# Reshaping a nanobody against a bacterial HEPN domain protein

The target was a bacterial HEPN domain-containing protein.

Target sequence: MKEFAATEWQRALRTLASGSQLVDTDPDSAASRAYYAAFHALTALFALRGQTFSKHSALRGALHRELIKTGQWSADIGRSYDFLIDMRETGDYGGLISVSQNDAGMALAKAESIIEAVKQYCPEFA

Starting nanobody: QVQLQESGGGLVQPGGSLRLSCAASGSNFSDYRVGWYRQAPGKQREPVAISISPDLYAYAEPVKGRFTISRDNAQNKVYLQMNSLKPEDTAVYYCWLKARDEKHRSWGQGTQVTVSS

A model of the two together, with the target as the first chain:
Amino acid sequence: MKEFAATEWQRALRTLASGSQLVDTDPDSAASRAYYAAFHALTALFALRGQTFSKHSALRGALHRELIKTGQWSADIGRSYDFLIDMRETGDYGGLISVSQNDAGMALAKAESIIEAVKQYCPEFA
Amino acid sequence: QVQLQESGGGLVQPGGSLRLSCAASGSNFSDYRVGWYRQAPGKQREPVAISISPDLYAYAEPVKGRFTISRDNAQNKVYLQMNSLKPEDTAVYYCWLKARDEKHRSWGQGTQVTVSS
Repeated sequence: MKEFAATEWQRALRTLASGSQLVDTDPDSAASRAYYAAFHALTALFALRGQTFSKHSALRGALHRELIKTGQWSADIGRSYDFLIDMRETGDYGGLISVSQNDAGMALAKAESIIEAVKQYCPEFA
Repeated sequence: QVQLQESGGGLVQPGGSLRLSCAASGSNFSDYRVGWYRQAPGKQREPVAISISPDLYAYAEPVKGRFTISRDNAQNKVYLQMNSLKPEDTAVYYCWLKARDEKHRSWGQGTQVTVSS
């Protein structure tokens, strides 16, 4: 679990950096990378708590149930993760919805704030 | 487990209107993405409208300005208001639901819309 958590954490950081380079040229991909950066960071956090998930929706459920509804994290973090899910899902409906450069930038900022929240919560990643 | 039931299809003259309804069993409807696809005879099923959230929705180009997707979360229903109907809109219309951050969609049985000149 510690090795898996460390691997997921490094993947979160790499994915955030990659997404930040795409905002102007490929906003859909930037937003997808923002989602996965936050996803990998949260996966790392829950792995340190002995939890893994077979579905992305199960991880979202754990975030809201265990960190947001308990008051450990502000509701803004939960809304930020839900925004990231929404932006990532626009790519599933290609041709009907696309991500703007502005929304891609917002997605990256929200992913970065989630990563910072994980970092503050988990001394292992400091 | 979500079950879907469409209604509101029928025969209508060009320029007319229909309102399709899709009822979903269960609770927590506000957490679902909803949409409409259609399939004309001899053609592949194609997207019509999608609502990821109240602020994140889109329409296929042929229906923009004529069709409106909406929800009633209290009744677990999604609607497709179809105005200014054309013969090209003749198809079986399917609603679908997908839970947030899941890949599997649940589909309805379809309702026939026929626009006759």

Every structure and every effect on binding described here was predicted by computer, and none was measured.

## The face opposite the target's Asp86 and Glu89

The first design put valine in place of the binder's Ile52 and asparagine in place of Glu102, and was predicted to reduce affinity. Ile52 had rested against the target's Asp86, Thr90, Tyr93 and Ile97, while Glu102 hydrogen-bonded to target Ser57. The variant could not be placed reliably, so the cause was unclear. The starting nanobody remained the template, the best design so far and the base for further swaps.

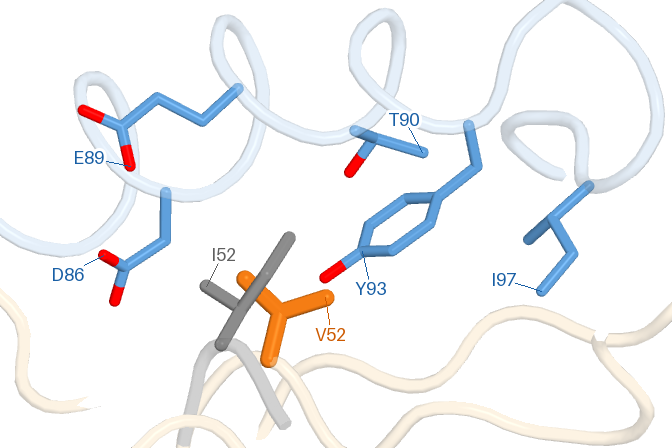
Valine in place of Ile52 near target Asp86, Thr90, Tyr93 and Ile97, with the old side chain gray, the new one orange and target residues blue. Here and below, any dashes link polar atoms that lie close in one sampled model; the text goes by what most predictions agree on, which may be fewer bonds.

Next came threonine in place of Asp31, tyrosine in place of Arg33 and glycine in place of Ala58, and the computed verdict was strongly stabilizing for binding. In CDR1, Arg33 had formed salt bridges with target Asp86 and Glu89. Tyrosine lay against both and hydrogen-bonded to Asp86, suggesting that a polar-tipped ring suited this acidic patch. Position 31 had no lasting contact before or after, and glycine loosened the contact with target Leu96 and Ile97. No swap could be credited alone, and all three entered the template.

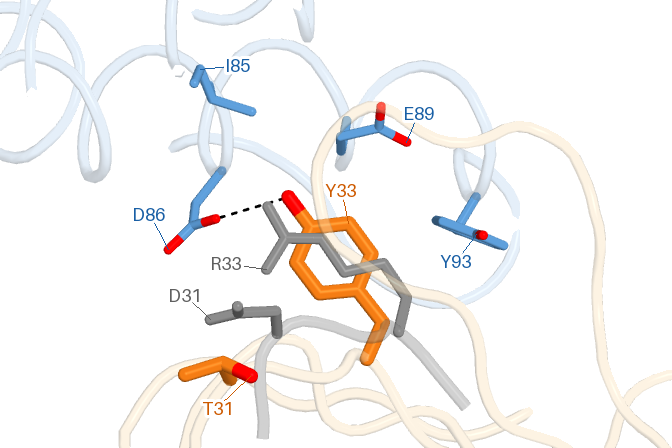
Tyrosine in place of Arg33 and threonine in place of Asp31, with target Asp86 and Glu89.

Glycine in place of Tyr33, with methionine in place of Leu56, made the modelled binder less sticky. Glycine gave up the ring and its hydrogen bond, while methionine reached target Asp86 and kept Met87 but left Thr90 and Ile97. New hydrogen bonds from the binder's Asp101 apparently did not compensate.

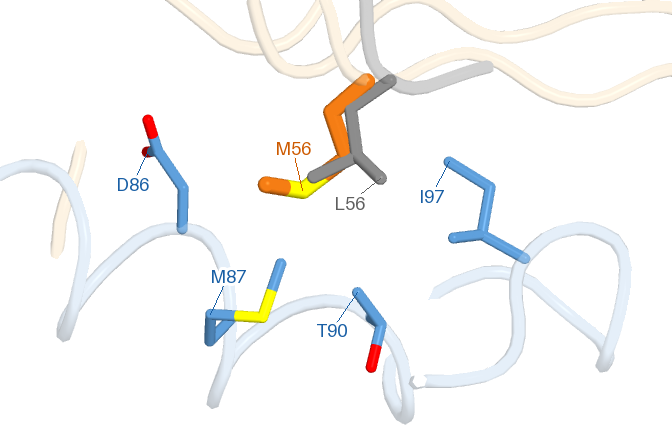
Methionine in place of Leu56, with target Asp86, Met87, Thr90 and Ile97.

Tryptophan in place of Leu56, asparagine in place of Lys98 and threonine in place of Glu102 seemed to leave predicted affinity far lower. Short, neutral asparagine could not keep lysine's salt bridge to target Glu89, a plausible cost. Tryptophan traded the target's Thr90 and Ile97 for Phe83 and Asp86, while position 102 had little contact to lose.

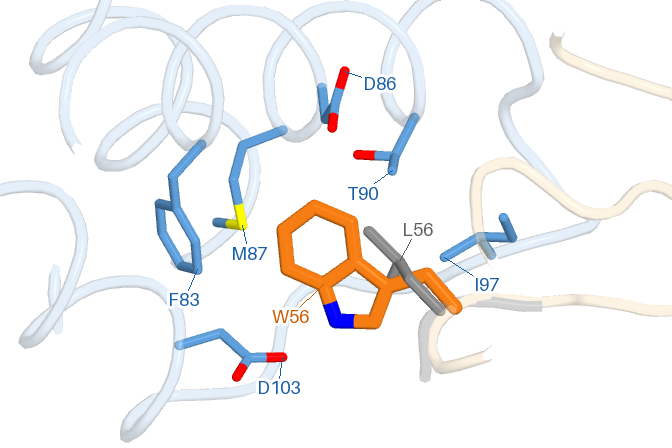
Tryptophan in place of Leu56, with target Phe83, Asp86 and Met87.

The design with tryptophan in place of Tyr33 and threonine in place of both Ile52 and Leu56 sharply reduced computed affinity. It gave no dependable structure to explain why. Losing tyrosine's hydroxyl while shrinking two hydrophobic CDR2 side chains, which had covered target Met87, Tyr93 and Ile97, may have been too much.

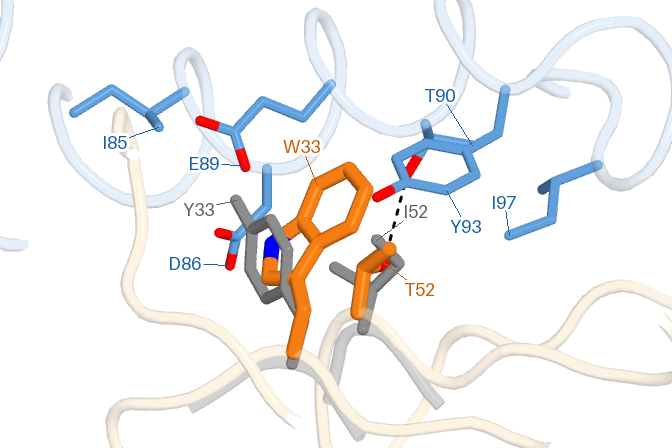
Tryptophan in place of Tyr33 and threonine in place of Ile52, with target Asp86, Glu89 and Tyr93.

## CDR3 and the loops beside it

For tryptophan in place of Tyr59 and asparagine in place of Arg100, the predicted verdict was strongly destabilizing for binding. Tyr59 had only grazed the target, whereas Arg100 had formed salt bridges with target Asp82 and Asp86 and leaned on Ile85. The lost arginine was therefore the likelier cause, though the new complex was too uncertain to read.

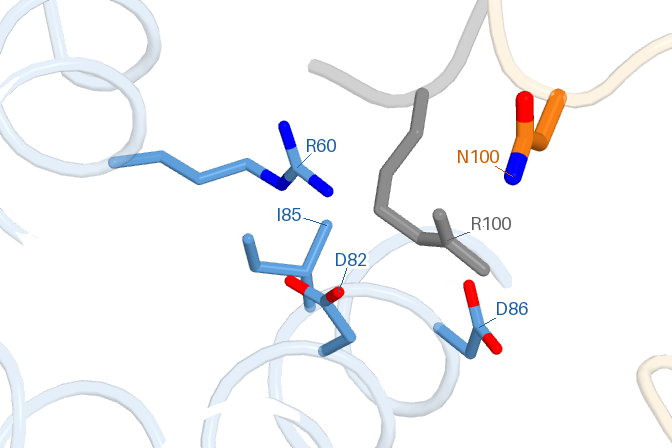
Asparagine in place of Arg100, with target Arg60, Asp82, Ile85 and Asp86.

Glutamine in place of Tyr59 and histidine in place of Arg100 rendered the binder much less sticky in the prediction. Again no trustworthy arrangement emerged. Histidine, shorter than arginine and mostly uncharged, was probably a poor partner for the target's two aspartates.

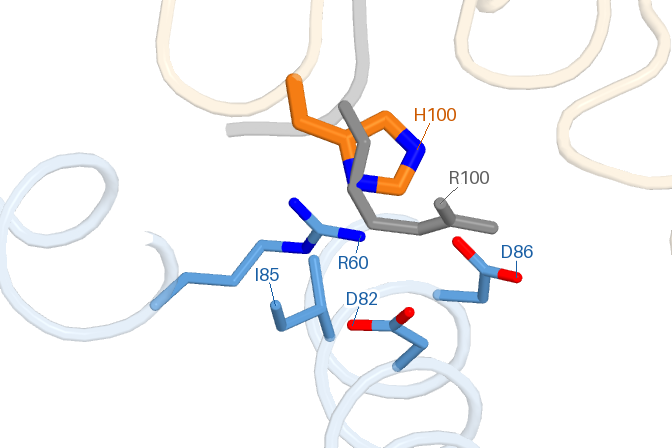
Histidine in place of Arg100, with target Asp82, Ile85 and Asp86.

It appeared that lysine in place of Arg100 and leucine in place of Asp101 left predicted affinity higher. Lysine kept the salt bridge to target Asp86 but lost the one to Asp82. The binder's Asp101 had paired with target Arg88, yet also sat near the like-charged Glu89. Leucine nestled against the target's His56, Ser57, Arg60 and Ile85, with a backbone hydrogen bond to Glu89. Relieving repulsion while adding nonpolar surface may have outweighed the lost bridges. Both swaps joined the template.

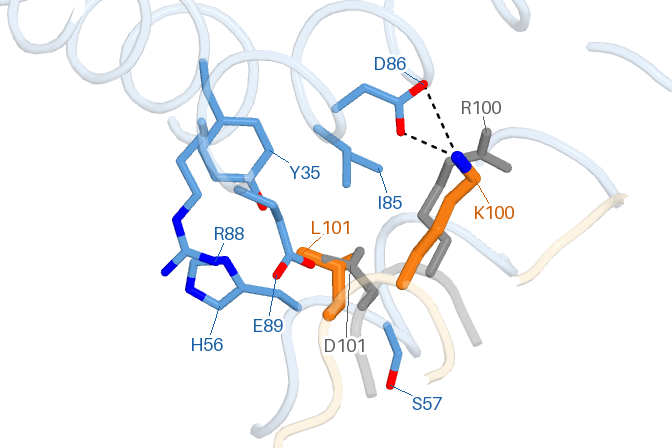
Leucine in place of Asp101 and lysine in place of Arg100, with target His56, Ile85, Asp86 and Glu89.

Combining tryptophan in place of Tyr33, leucine in place of Ile52 and tyrosine in place of Gly58 was predicted to cut affinity severely. With no reliable complex, crowding was only a guess: larger side chains had to fit beside target Asp86 and Glu89, and beside Leu96 and Ile97.

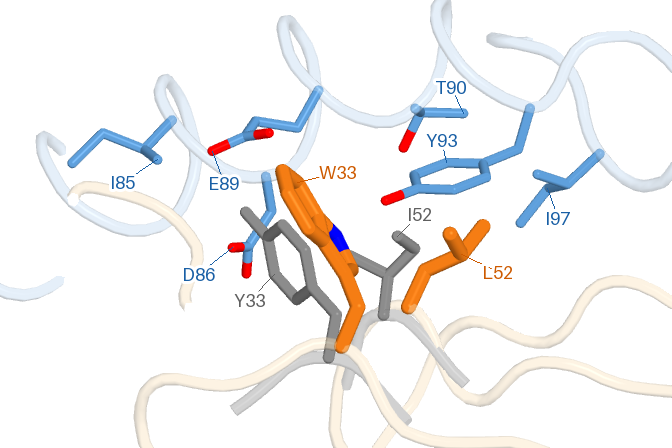
Tryptophan in place of Tyr33 and leucine in place of Ile52, laid onto the template's pose near target Asp86, Glu89 and Tyr93.

With arginine in place of Lys100 and alanine in place of Arg105, the computed verdict was stabilizing for binding. The restored arginine again bridged both target Asp82 and Asp86, as its broad charged tip allows, despite the target's positive Arg60 nearby. The binder's Arg105 had merely brushed target Tyr93, and alanine made no steady contact. Elsewhere, binder Tyr33 gained a hydrogen bond to target Glu89. The two swaps' effects could not be separated, and both were carried forward.

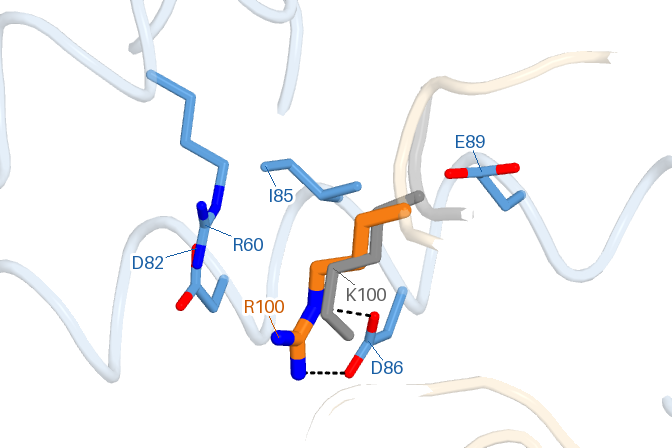
Arginine in place of Lys100, with target Arg60, Asp82 and Asp86.

## Around the target's Tyr93 and Ile85

Tyrosine in place of Ile50 and valine in place of Ile52 made the modelled binder far less sticky. Tyrosine kept the old contacts and added a hydrogen bond to target Glu89, but the binder's Tyr33 and Leu101 both lost theirs to that residue. Valine no longer reached target Tyr93. The new ring may have displaced better interactions than it supplied.

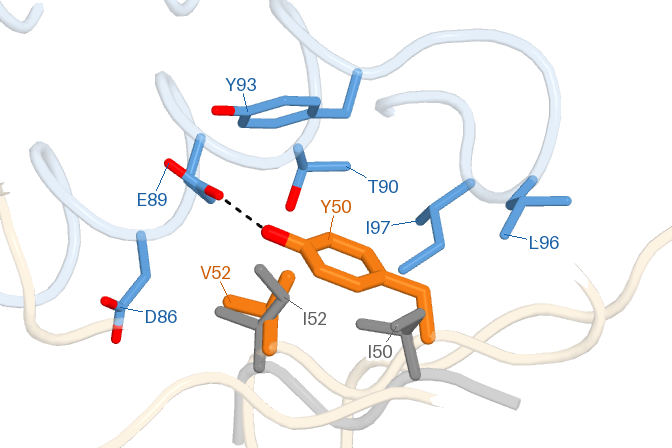
Tyrosine in place of Ile50 and valine in place of Ile52, with target Asp86, Glu89 and Tyr93.

Valine in place of Ile52, serine in place of Arg100 and phenylalanine in place of Leu101 seemed to leave expected affinity much lower. This time valine kept its hold on target Tyr93. Serine surrendered both of arginine's salt bridges, probably the larger loss, and phenylalanine lacked leucine's contact with target Arg60.

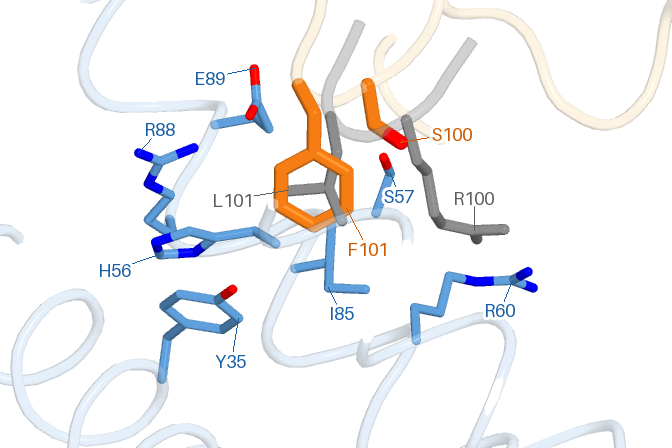
Phenylalanine in place of Leu101 and serine in place of Arg100, with target His56, Arg60 and Ile85.

The design carrying arginine in place of Lys98 and alanine in place of Leu101 reduced predicted affinity. Arginine kept the bridge to target Glu89, added one to Asp92 and hydrogen-bonded to Tyr93. Alanine, however, let go of target His56 and Arg60, and binder positions 33 and 101 lost their hydrogen bonds to Glu89. The added polar contacts apparently could not make up the difference.

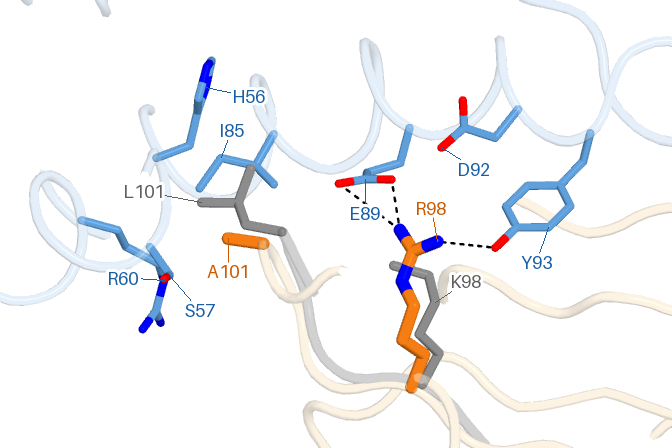
Alanine in place of Leu101 and arginine in place of Lys98, with target His56, Glu89, Asp92 and Tyr93.

Asparagine in place of Tyr33 and proline in place of Leu101 were computed to destabilize binding greatly. Asparagine hydrogen-bonded to target Glu89 and Tyr93 but left Asp86. Proline made a backbone hydrogen bond to target Arg88 instead of Glu89 and lost touch with Arg60. The binder's Leu56 also came away from target Met87 and Thr90, suggesting a wider shift.

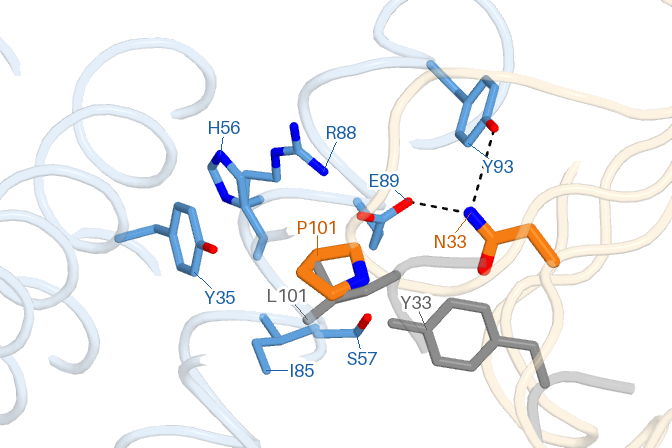
Proline in place of Leu101 and asparagine in place of Tyr33, with target Arg88, Glu89 and Tyr93.

## From the target's Ile97 loop to its helices

Asparagine in place of Tyr33, with serine in place of Ile52, rendered the modelled binder much less sticky. Asparagine again bonded to target Glu89 and Tyr93, but serine hardly reached the surface. The binder's Ile50 slipped off target Leu96, and its Leu56 off Thr90 and Ile97. Small polar residues seemed unable to support the surrounding packing.

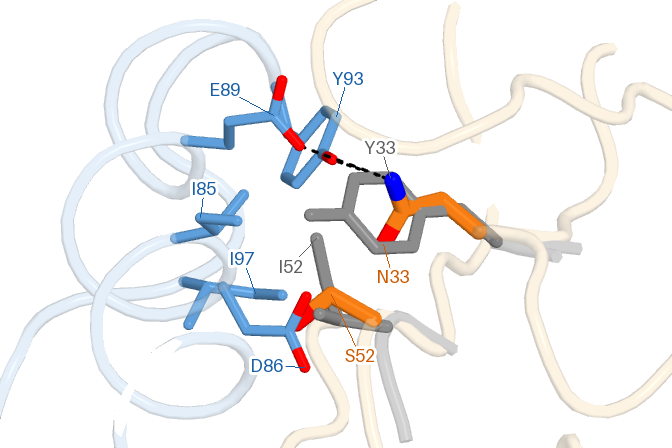
Asparagine in place of Tyr33 and serine in place of Ile52, with target Asp86, Tyr93 and Ile97.

It looked as though serine in place of Leu56 and phenylalanine in place of Leu101 left computed affinity lower. Serine only skimmed the target's Met87, Thr90 and Ile97, which leucine had covered. Phenylalanine touched the same residues as before, but binder positions 33 and 101 lost their hydrogen bonds to target Glu89. Either swap could have been responsible.

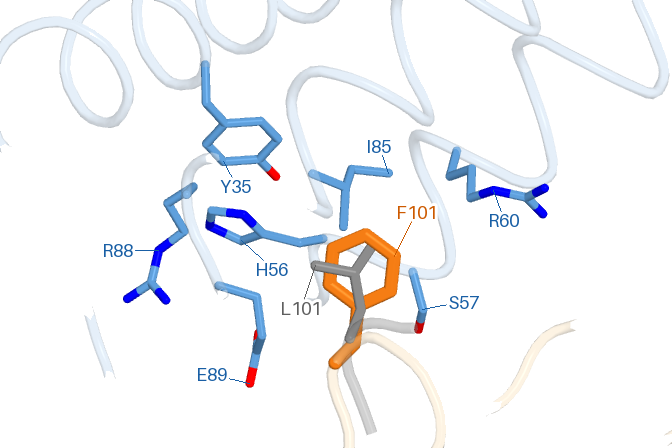
Phenylalanine in place of Leu101, with target His56, Ser57, Arg60 and Ile85.

Leucine in place of Ile52, tyrosine in place of Leu56 and serine in place of Gly58 were predicted to reduce affinity steeply. Leucine, the same size as isoleucine but differently branched, left target Asp86 and Tyr93 for Ile97. Tyrosine hydrogen-bonded to target Asp103 and serine to the backbone of target Leu96, seemingly a poor trade for the lost helix contacts.

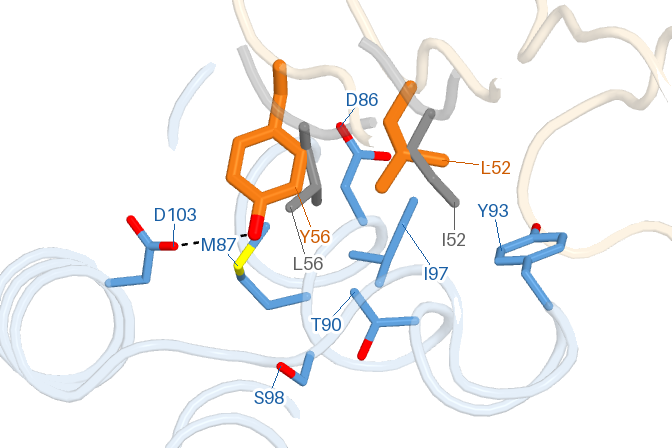
Tyrosine in place of Leu56 and leucine in place of Ile52, with target Met87, Ile97 and Asp103.

For alanine in place of Tyr33 and leucine in place of Arg100, the predicted verdict was destabilizing for binding. Alanine lost the hydrogen bonds to target Asp86 and Glu89. Leucine lay against target Ile85 and Glu89 but could form no salt bridges. The binder's Ile52 gained contact with target Glu89, Thr90 and Ile97, which may have cushioned the loss.

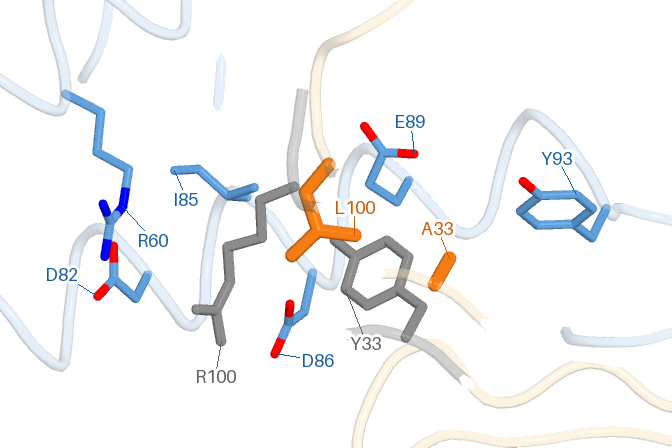
Leucine in place of Arg100 and alanine in place of Tyr33, with target Asp82, Asp86 and Glu89.

## The whole interface

The best design carried Thr31, Tyr33, Gly58, Leu101 and Ala105, with Arg100 restored, and was predicted to bind far better than the starting nanobody. Its interface was modelled with confidence.

Final sequence: QVQLQESGGGLVQPGGSLRLSCAASGSNFSTYYVGWYRQAPGKQREPVAISISPDLYGYAEPVKGRFTISRDNAQNKVYLQMNSLKPEDTAVYYCWLKARLEKHASWGQGTQVTVSS

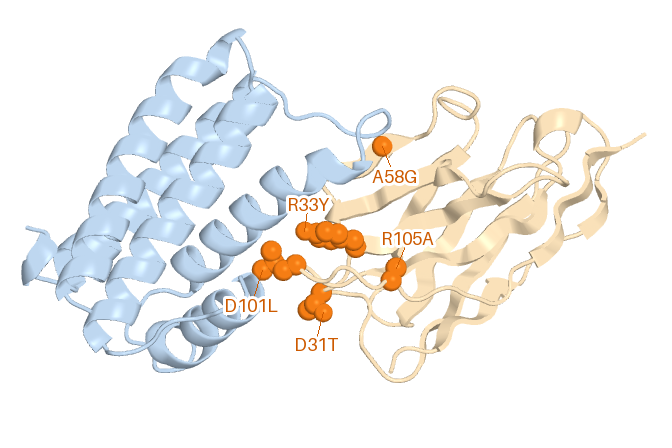
The final complex, with the target pale blue, the binder pale orange and side chains that differ from the start as orange spheres.

Because swaps always came in groups, the preferences at each position were inferences. Along the target's acidic helix, the predictions favored a binder with Arg100 bridging Asp82 and Asp86, Lys98 pairing with Glu89, and Tyr33 offering both a ring and hydrogen bonds. At binder position 101 they favored a medium-sized hydrophobic residue, leucine, against target His56, Ser57, Arg60 and Ile85.

In CDR2 they favored aliphatic Ile50, Ile52 and Leu56 over the target's Met87, Tyr93, Leu96 and Ile97, with a tiny residue at 58. The binder's Pro47 and Trp96 also made contact but were never varied. The predictions argued against removing the positive charge at 98 or 100, shrinking or enlarging Tyr33 or Leu101, and trading CDR2's aliphatic side chains for polar or aromatic ones, even for an extra hydrogen bond.